# Editing a minibinder against a bacterial MPN domain-containing protein

The target is a bacterial MPN domain-containing protein.

Target sequence: MVRIDVIAVKERRMPYDGIRKIKTSNDAAKVASEYLSGVDREHFIILLLDTKHQINAIHTVSIGSLAASIVHPREVFKAAIVANASAIIAVHNHPSGDCEPSSEDHVVTKRLVSAGSLLGIEVLDHLILGVQTFYSFREHGAIN

Starting binder sequence: DDDDDEDEEDREEEIILDELEDLILKLLRNFRRLVRRARRDGDDGDDDEALEEAEAREARAKALFERIRAVKEAFRRRRRRR

Structure prediction before any mutation:
Amino acid sequence: MVRIDVIAVKERRMPYDGIRKIKTSNDAAKVASEYLSGVDREHFIILLLDTKHQINAIHTVSIGSLAASIVHPREVFKAAIVANASAIIAVHNHPSGDCEPSSEDHVVTKRLVSAGSLLGIEVLDHLILGVQTFYSFREHGAIN
Amino acid sequence: DDDDDEDEEDREEEIILDELEDLILKLLRNFRRLVRRARRDGDDGDDDEALEEAEAREARAKALFERIRAVKEAFRRRRRRR
Repeated sequence: MVRIDVIAVKERRMPYDGIRKIKTSNDAAKVASEYLSGVDREHFIILLLDTKHQINAIHTVSIGSLAASIVHPREVFKAAIVANASAIIAVHNHPSGDCEPSSEDHVVTKRLVSAGSLLGIEVLDHLILGVQTFYSFREHGAIN
Repeated sequence: DDDDDEDEEDREEEIILDELEDLILKLLRNFRRLVRRARRDGDDGDDDEALEEAEAREARAKALFERIRAVKEAFRRRRRRR
């Protein structure tokens, strides 16, 4: 059972019958697209993975505002620690359909990767979802 | 040589380290509280899974706290100049 919307020591458990093992950026994009199906504004979420890269939980960090002060390492890694995640994938959508990263997206990504490295909870990728497309920071060399 | 750029990177890393330490310490306190509660309530028999989960979370938070402290100490030694 994959947990949805993990916050501090309070959790909600829900049935999950989608892709469990993340092998490629396409796998992560499909999971995130299904999770965000029908939303009308920006959402920043994290996929919380175990050591086998299986999804333990999906957590929504922010809705509507993706400013760096709101998408902060404290909020991201709080969920990761509570969910006992060994790795995370960050994802957000652009309702416009344009998946090119903004300058703020780059700042958030660098900050999360740095914090993950210090904690030993790897940020495997950051995806931006457009319409039937996505941008992967790892595929573009921003995350190694 | 010139280490001014390293001072700015060091300041940014120090901020991140302080934020992470504060987070982990707060989580550790919460998990310890949950373990104590679960041990009291466990005498009534209903929440063995809750106790095991709380203990695992506490143990992980302890390990992360030790990791961050070690990283901060190494960072401080790296910043000291001769």

Every structure and binding outcome here is computed rather than measured.

## R67->W and I68->W

In the binder's second helix, R67 hydrogen-bonds to the backbone of target S117, L118 and L119, and both R67 and I68 rest against L119. Will tryptophans here let the binder engage the target more strongly?

No, far less strongly, the prediction says, so the starting design remains the baseline. The variant has no reliable placement. Tryptophan probably cannot replace arginine's hydrogen bonds, and either ring may crowd L119.

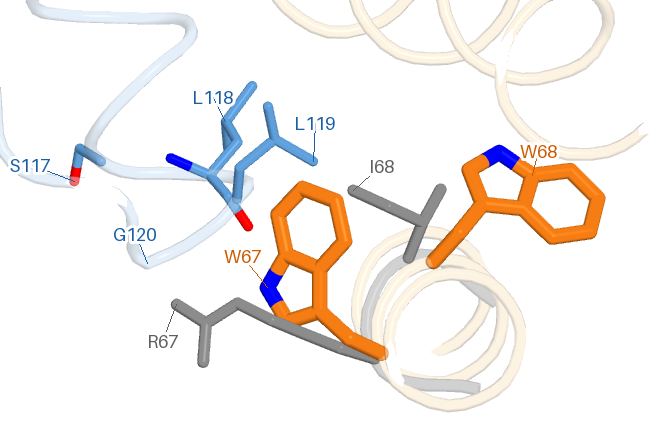
R67->W and I68->W are overlaid on the earlier pose near target S117, L118, L119 and G120, with old side chains gray, new ones orange and target residues blue. In every panel, a dashed line is a polar contact in that particular model; only those that persist from model to model count as bonds in the text.

## L34->V and E53->F

Binder L34, in the first helix, and E53, in the second, make no steady target contact. Does predicted binding rise after these edits?

No, it stays about flat, and the baseline stands. V34 remains uninvolved, F53 grazes target R3 and V82, and binder E13 reaches target L118. These additions seem too peripheral to matter.

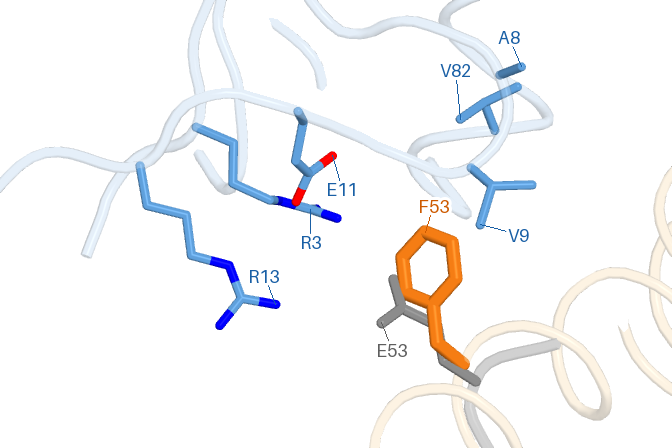
E53->F is shown near target R3, V9 and V82.

## E19->F and L34->Y

In the first helix, binder E19 lies against target H72, while L34 has no steady partner. Are these aromatic edits a gain, a loss or a wash?

A large predicted loss, and both are dropped. F19 touches target H72 and P73, Y34 finds no partner, and binder R67 loses its hydrogen bond to target L119. H72 may prefer a polar neighbor, though neither edit is tested alone.

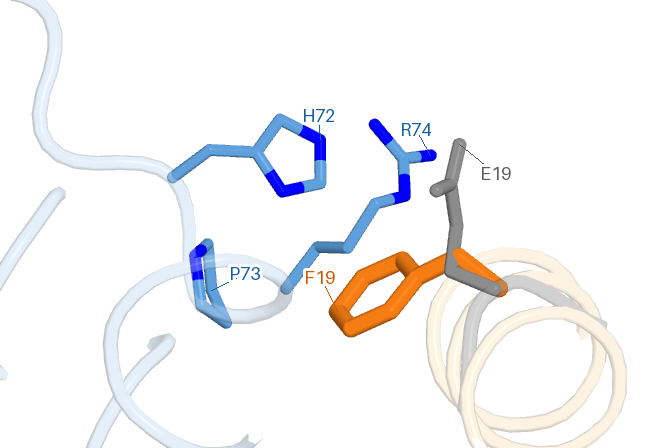
E19->F is shown beside target H72, P73 and R74.

## D22->Y and R57->Q

Binder D22, in the first helix, forms a salt bridge with target R74. R57, in the second, hydrogen-bonds to the backbone of target V82. Do these edits improve or worsen binding?

They worsen predicted binding greatly, so the baseline holds. Y22 makes no steady contact, and Q57 only brushes V82. Glutamine may be too short to reach that backbone, but the salt bridge disappears too, leaving the blame undivided.

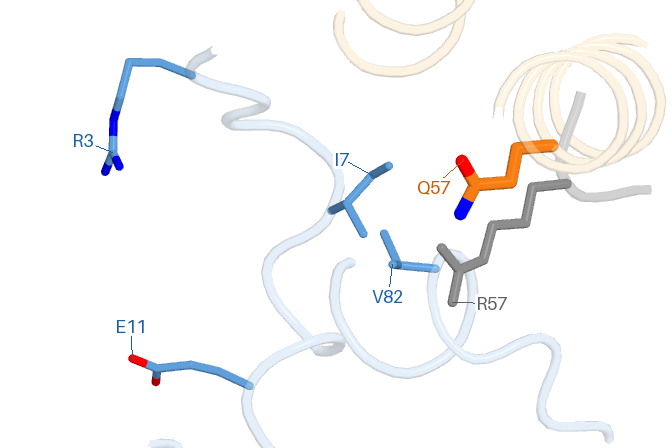
R57->Q is shown near target R3, I7, E11 and V82.

## I16->V and L27->A

Along the first helix, binder I16 meets target A115 and L118, and L27 meets target K78 and I81. What is the expected outcome relative to the baseline?

Binding is likely much impaired, and the edits are discarded. The model finds no dependable arrangement for the complex. Both edits shrink hydrophobic side chains, plausibly leaving gaps toward both ends of the contact strip.

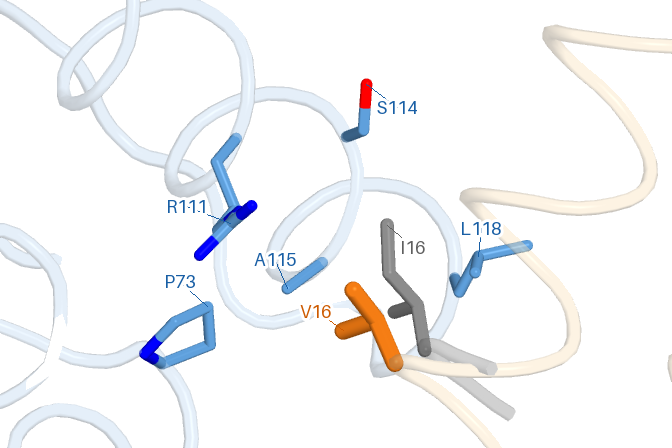
I16->V is shown near target P73, S114, A115 and L118.

## R57->F and R60->L

Binder R57 hydrogen-bonds to the backbone of target V82. One turn along, R60 bonds to target N84 and the backbone of A80 and A85. Will hydrophobic replacements let the binder hold on more strongly?

No, predicted binding is far weaker, and the baseline stays. The binder's position becomes uncertain. Neither new side chain can donate hydrogen bonds, which this end of a target helix and the following loop probably require.

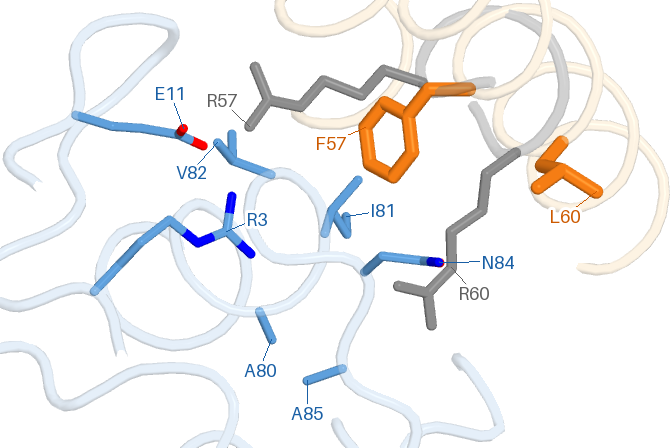
R57->F and R60->L are overlaid on the earlier pose near target A80, V82, N84 and A85.

## L23->A and R60->E

Binder L23, in the first helix, nestles against target R74, F77 and K78, while R60 bonds to target A80, N84 and A85. Does binding rise with these edits?

No, it falls steeply in the prediction, and neither is kept. No trustworthy pose emerges. Alanine gives up most of leucine's surface, and glutamate presents negative charge to carbonyl oxygens that suit a donor. Either could be responsible.

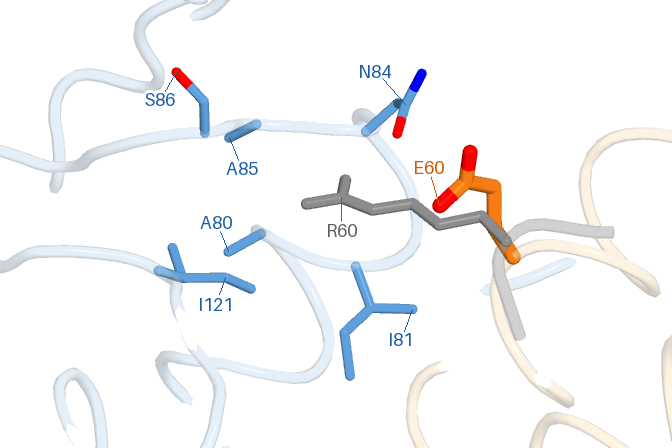
R60->E is shown near target A80, N84, A85 and S86.

## D1->S and E55->Q

Binder D1, at the chain's start, and E55, in the second helix, have no steady target partners. Is removing their charges a gain, a loss or a wash?

A predicted wash, leaving the baseline unchanged. S1 and Q55 also make no lasting contact, so the target presumably feels little difference.

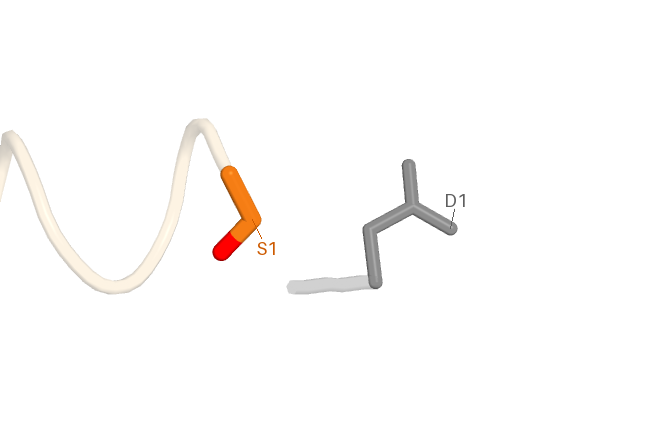
D1->S is shown with the old binder overlaid on the new pose and no target residue close enough to draw.

## L20->V and E53->N

Binder L20, in the first helix, spans target A115, L118 and L119, whereas E53 has no steady contact. Is binding improved or worsened?

It is predicted to worsen, so both edits are set aside. V20 reaches only L119, and N53 stays uninvolved. Binder R67 loses its hydrogen bond to target L119, and binder I68 loses its contact there. Since position 53 already tolerates phenylalanine, valine's shorter reach is the likelier cause.

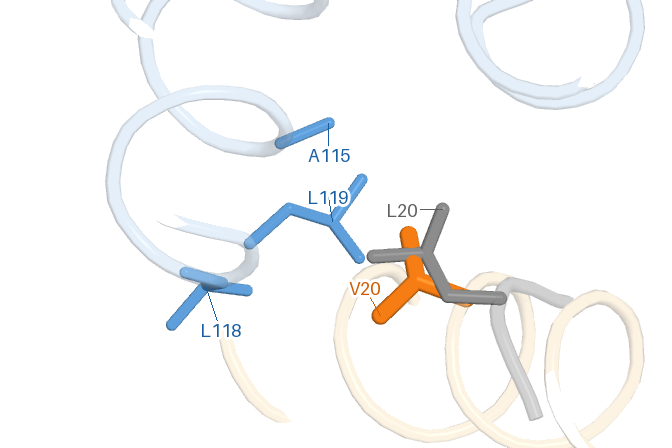
L20->V is shown facing target A115, L118 and L119.

## L23->E and L64->F

Binder L23 sits against target R74, F77 and K78, and L64, in the second helix, touches target I81. How is this variant expected to compare with the baseline?

It likely binds far worse and is not kept. E23 forms a salt bridge with target K78 but leaves F77 and approaches the like-charged E75. F64 spreads over target I81, L119 and I121. The pose shifts, and binder L20, I24 and L27 each lose a hydrophobic partner. The new contacts apparently cannot repay that disruption.

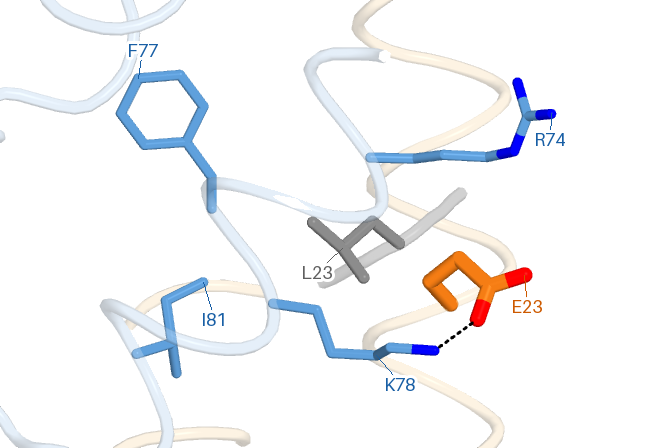
L23->E is shown among target R74, F77, K78 and I81.

## F31->L and I68->T

Binder F31, in the first helix, skims target I81 and V82, while I68 leans on target L119. Will these edits strengthen the binder's grip?

No, the predicted grip is much weaker, and the baseline stands. L31 loses steady contact, T68 only grazes L119, and binder I24 moves from target L119 to I81. Smaller side chains may loosen the interface or the fit between the binder's own helices.

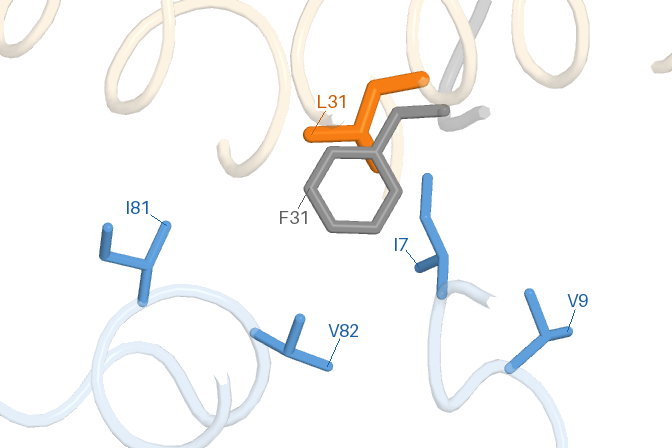
F31->L is shown near target I7, V9, I81 and V82.

## I16->L and N30->D

In the first helix, binder I16 contacts target A115 and L118, and N30 has no steady partner. Does binding rise after these edits?

Yes, predicted binding rises, and both edits enter the baseline. L16 keeps those partners and adds target P73 and S114, while D30 makes no steady contact. Leucine branches farther from the backbone than isoleucine or valine and may fill this site better, although a contribution from D30 cannot be excluded.

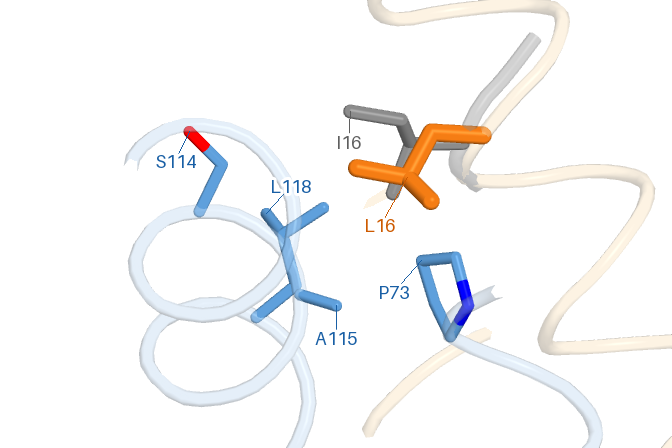
I16->L is shown among target P73, S114, A115 and L118.

## L23->Y and L34->M

Binder L23 fits against target R74, F77 and K78, while L34 has no regular partner. Do these edits make a gain, a loss or a wash?

A large computed loss, so neither is adopted. Y23 trades target R74 and F77 for I7 and V82, and M34 stays uninvolved. As the pose shifts, binder L16 and I17's predecessor position, L17, leave target L118, and L20 leaves A115. With smaller, charged and aromatic replacements all in losing variants, position 23 seems to need leucine's size and hydrophobicity.

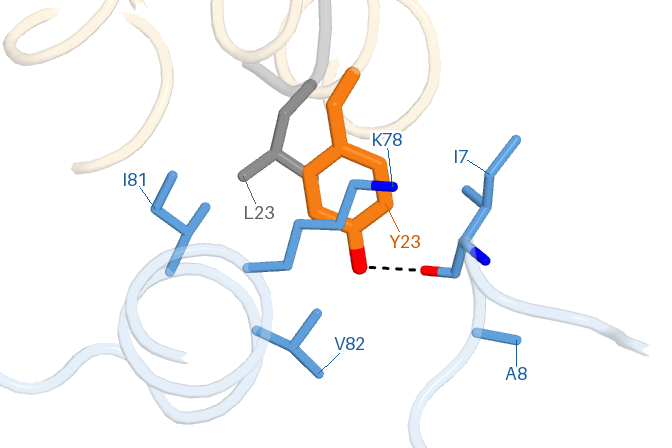
L23->Y is shown near target I7, K78, I81 and V82, with the old binder overlaid on the new pose.

## D43->G and E66->A

Binder D43, in the connecting loop, and E66, in the second helix, lack steady target contacts. Do these edits help or hurt?

Neither; predicted binding looks neutral, and the baseline stays. G43 and A66 find no partners either, suggesting that these charges matter little to the interface.

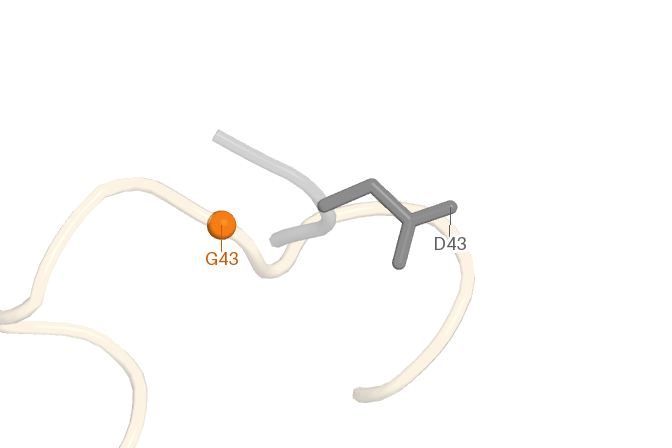
D43->G is shown with the old binder overlaid on the new pose and no target residue within drawing range.

## D7->E and I24->L

In the first helix, binder D7 has no steady contact, and I24 rests on target L119. What outcome is expected against the baseline?

Binding is likely comparable, and the edits are not retained. E7 remains uninvolved, while L24 lightly touches target I81 and L119. Either isomer seems adequate between those hydrophobic residues.

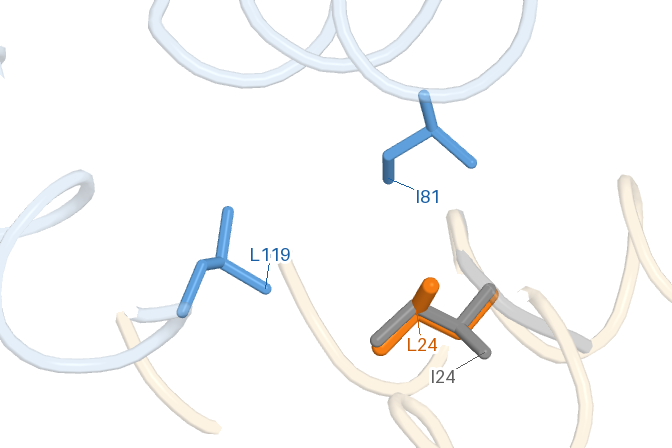
I24->L is shown between target I81 and L119.

## L17->I and V71->A

Binder L17, in the first helix, lies against target L118, which V71, in the second, just brushes. Will these edits let the binder engage more strongly?

Yes, more strongly in the prediction, and both join the baseline. I17 still meets L118, and A71 still brushes it. Binder I68 loses contact with target L119, and binder K26 comes near the like-charged target R74. These contacts do not explain the gain, and neither edit can be credited alone.

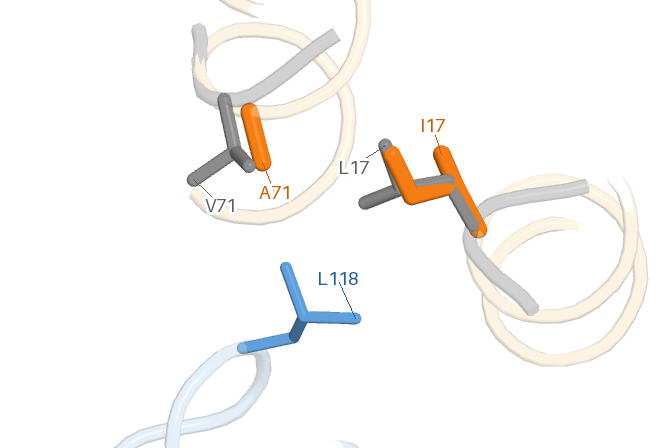
L17->I and V71->A are shown around target L118.

## I24->L and A56->D

Binder I24 touches target L119, while A56, in the second helix, has no steady partner. Does binding rise with this pair?

No, predicted binding stays about level, so the baseline holds. L24 again skims target I81 and L119, and D56 makes no lasting contact. Binder I68 gains contact with target L118 and L119 without evident benefit, suggesting that its direct contacts are not decisive.

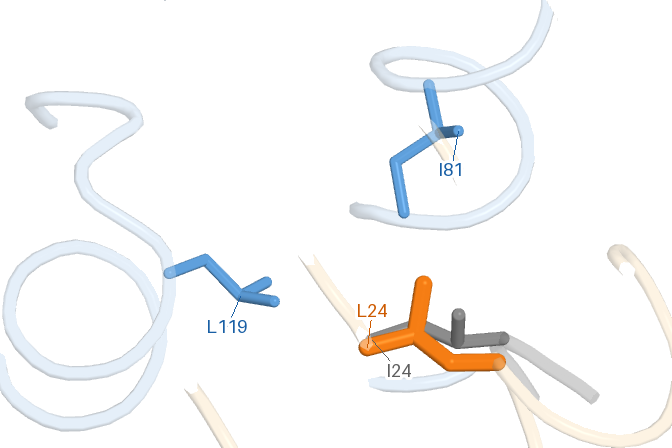
I24->L is shown beside target I81 and L119.

## A50->L and K72->R

Binder A50 and K72, both in the second helix, make no steady target contact. Is this variant a gain, a loss or a wash?

A wash by prediction, and it is not carried forward. L50 and R72 remain without partners, so the added bulk probably has nothing to engage.

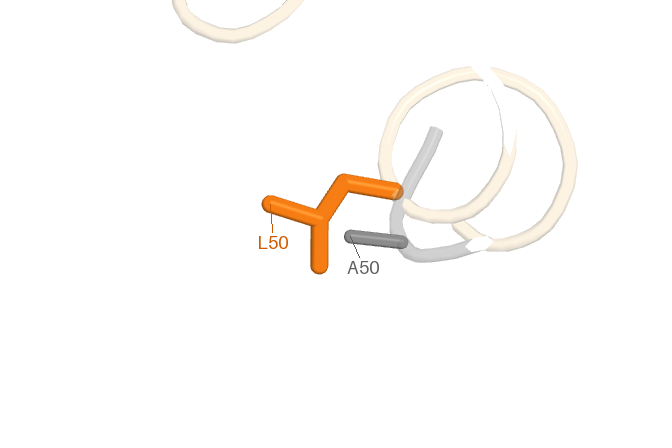
A50->L is shown with no target residue near enough to draw.

## D22->G and R37->Y

In the first helix, binder D22 now only grazes target R74, and R37 has no steady contact. Do these edits improve or worsen binding?

Neither; the prediction looks neutral, and the baseline stays. G22 and Y37 have no steady partners. Binder K26 leaves target R74 for a salt bridge with target D5, binder D30 and L34 reach target I4, and binder L27 loses target K78. These changes may offset each other, and D22 appears dispensable in this baseline.

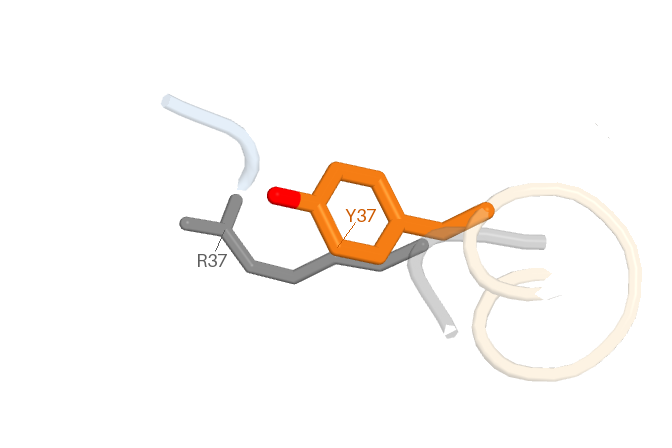
R37->Y is shown with no target residue close enough to appear.

## What the predictions favor

The best design carries I16->L, N30->D, L17->I and V71->A. It is predicted to bind far better than the starting design, with a confidently modelled interface.

Final binder sequence: DDDDDEDEEDREEEILIDELEDLILKLLRDFRRLVRRARRDGDDGDDDEALEEAEAREARAKALFERIRAAKEAFRRRRRRR

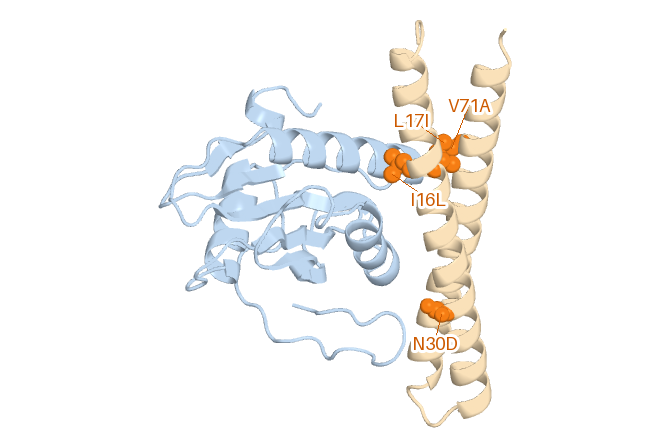
The final complex is shown with the target pale blue, the binder pale orange and side chains that differ from the start as orange spheres.

The predictions favor a hydrophobic strip along the binder's first helix. Leucines at 16 and 20 cover the target's A115 and L118 patch, supported by isoleucine at 17, and either isoleucine or leucine serves at 24. Binder L23 fits against target R74, F77 and K78, while binder L27, F31 and L64 gather around target I81.

They also favor long hydrogen-bond donors on the second helix: R57 for target V82, R60 for target N84 and A85, and R67 for the target backbone from S117 to L119. Binder E19 supplies a polar partner for target H72.

Because the edits come in pairs, these preferences are inferences. They argue against shortening the strip's side chains, placing charge or an aromatic ring at 23, and replacing the three arginines. Edits away from the interface mostly offer little, and extra contacts bring no predicted benefit when they come with a shifted pose.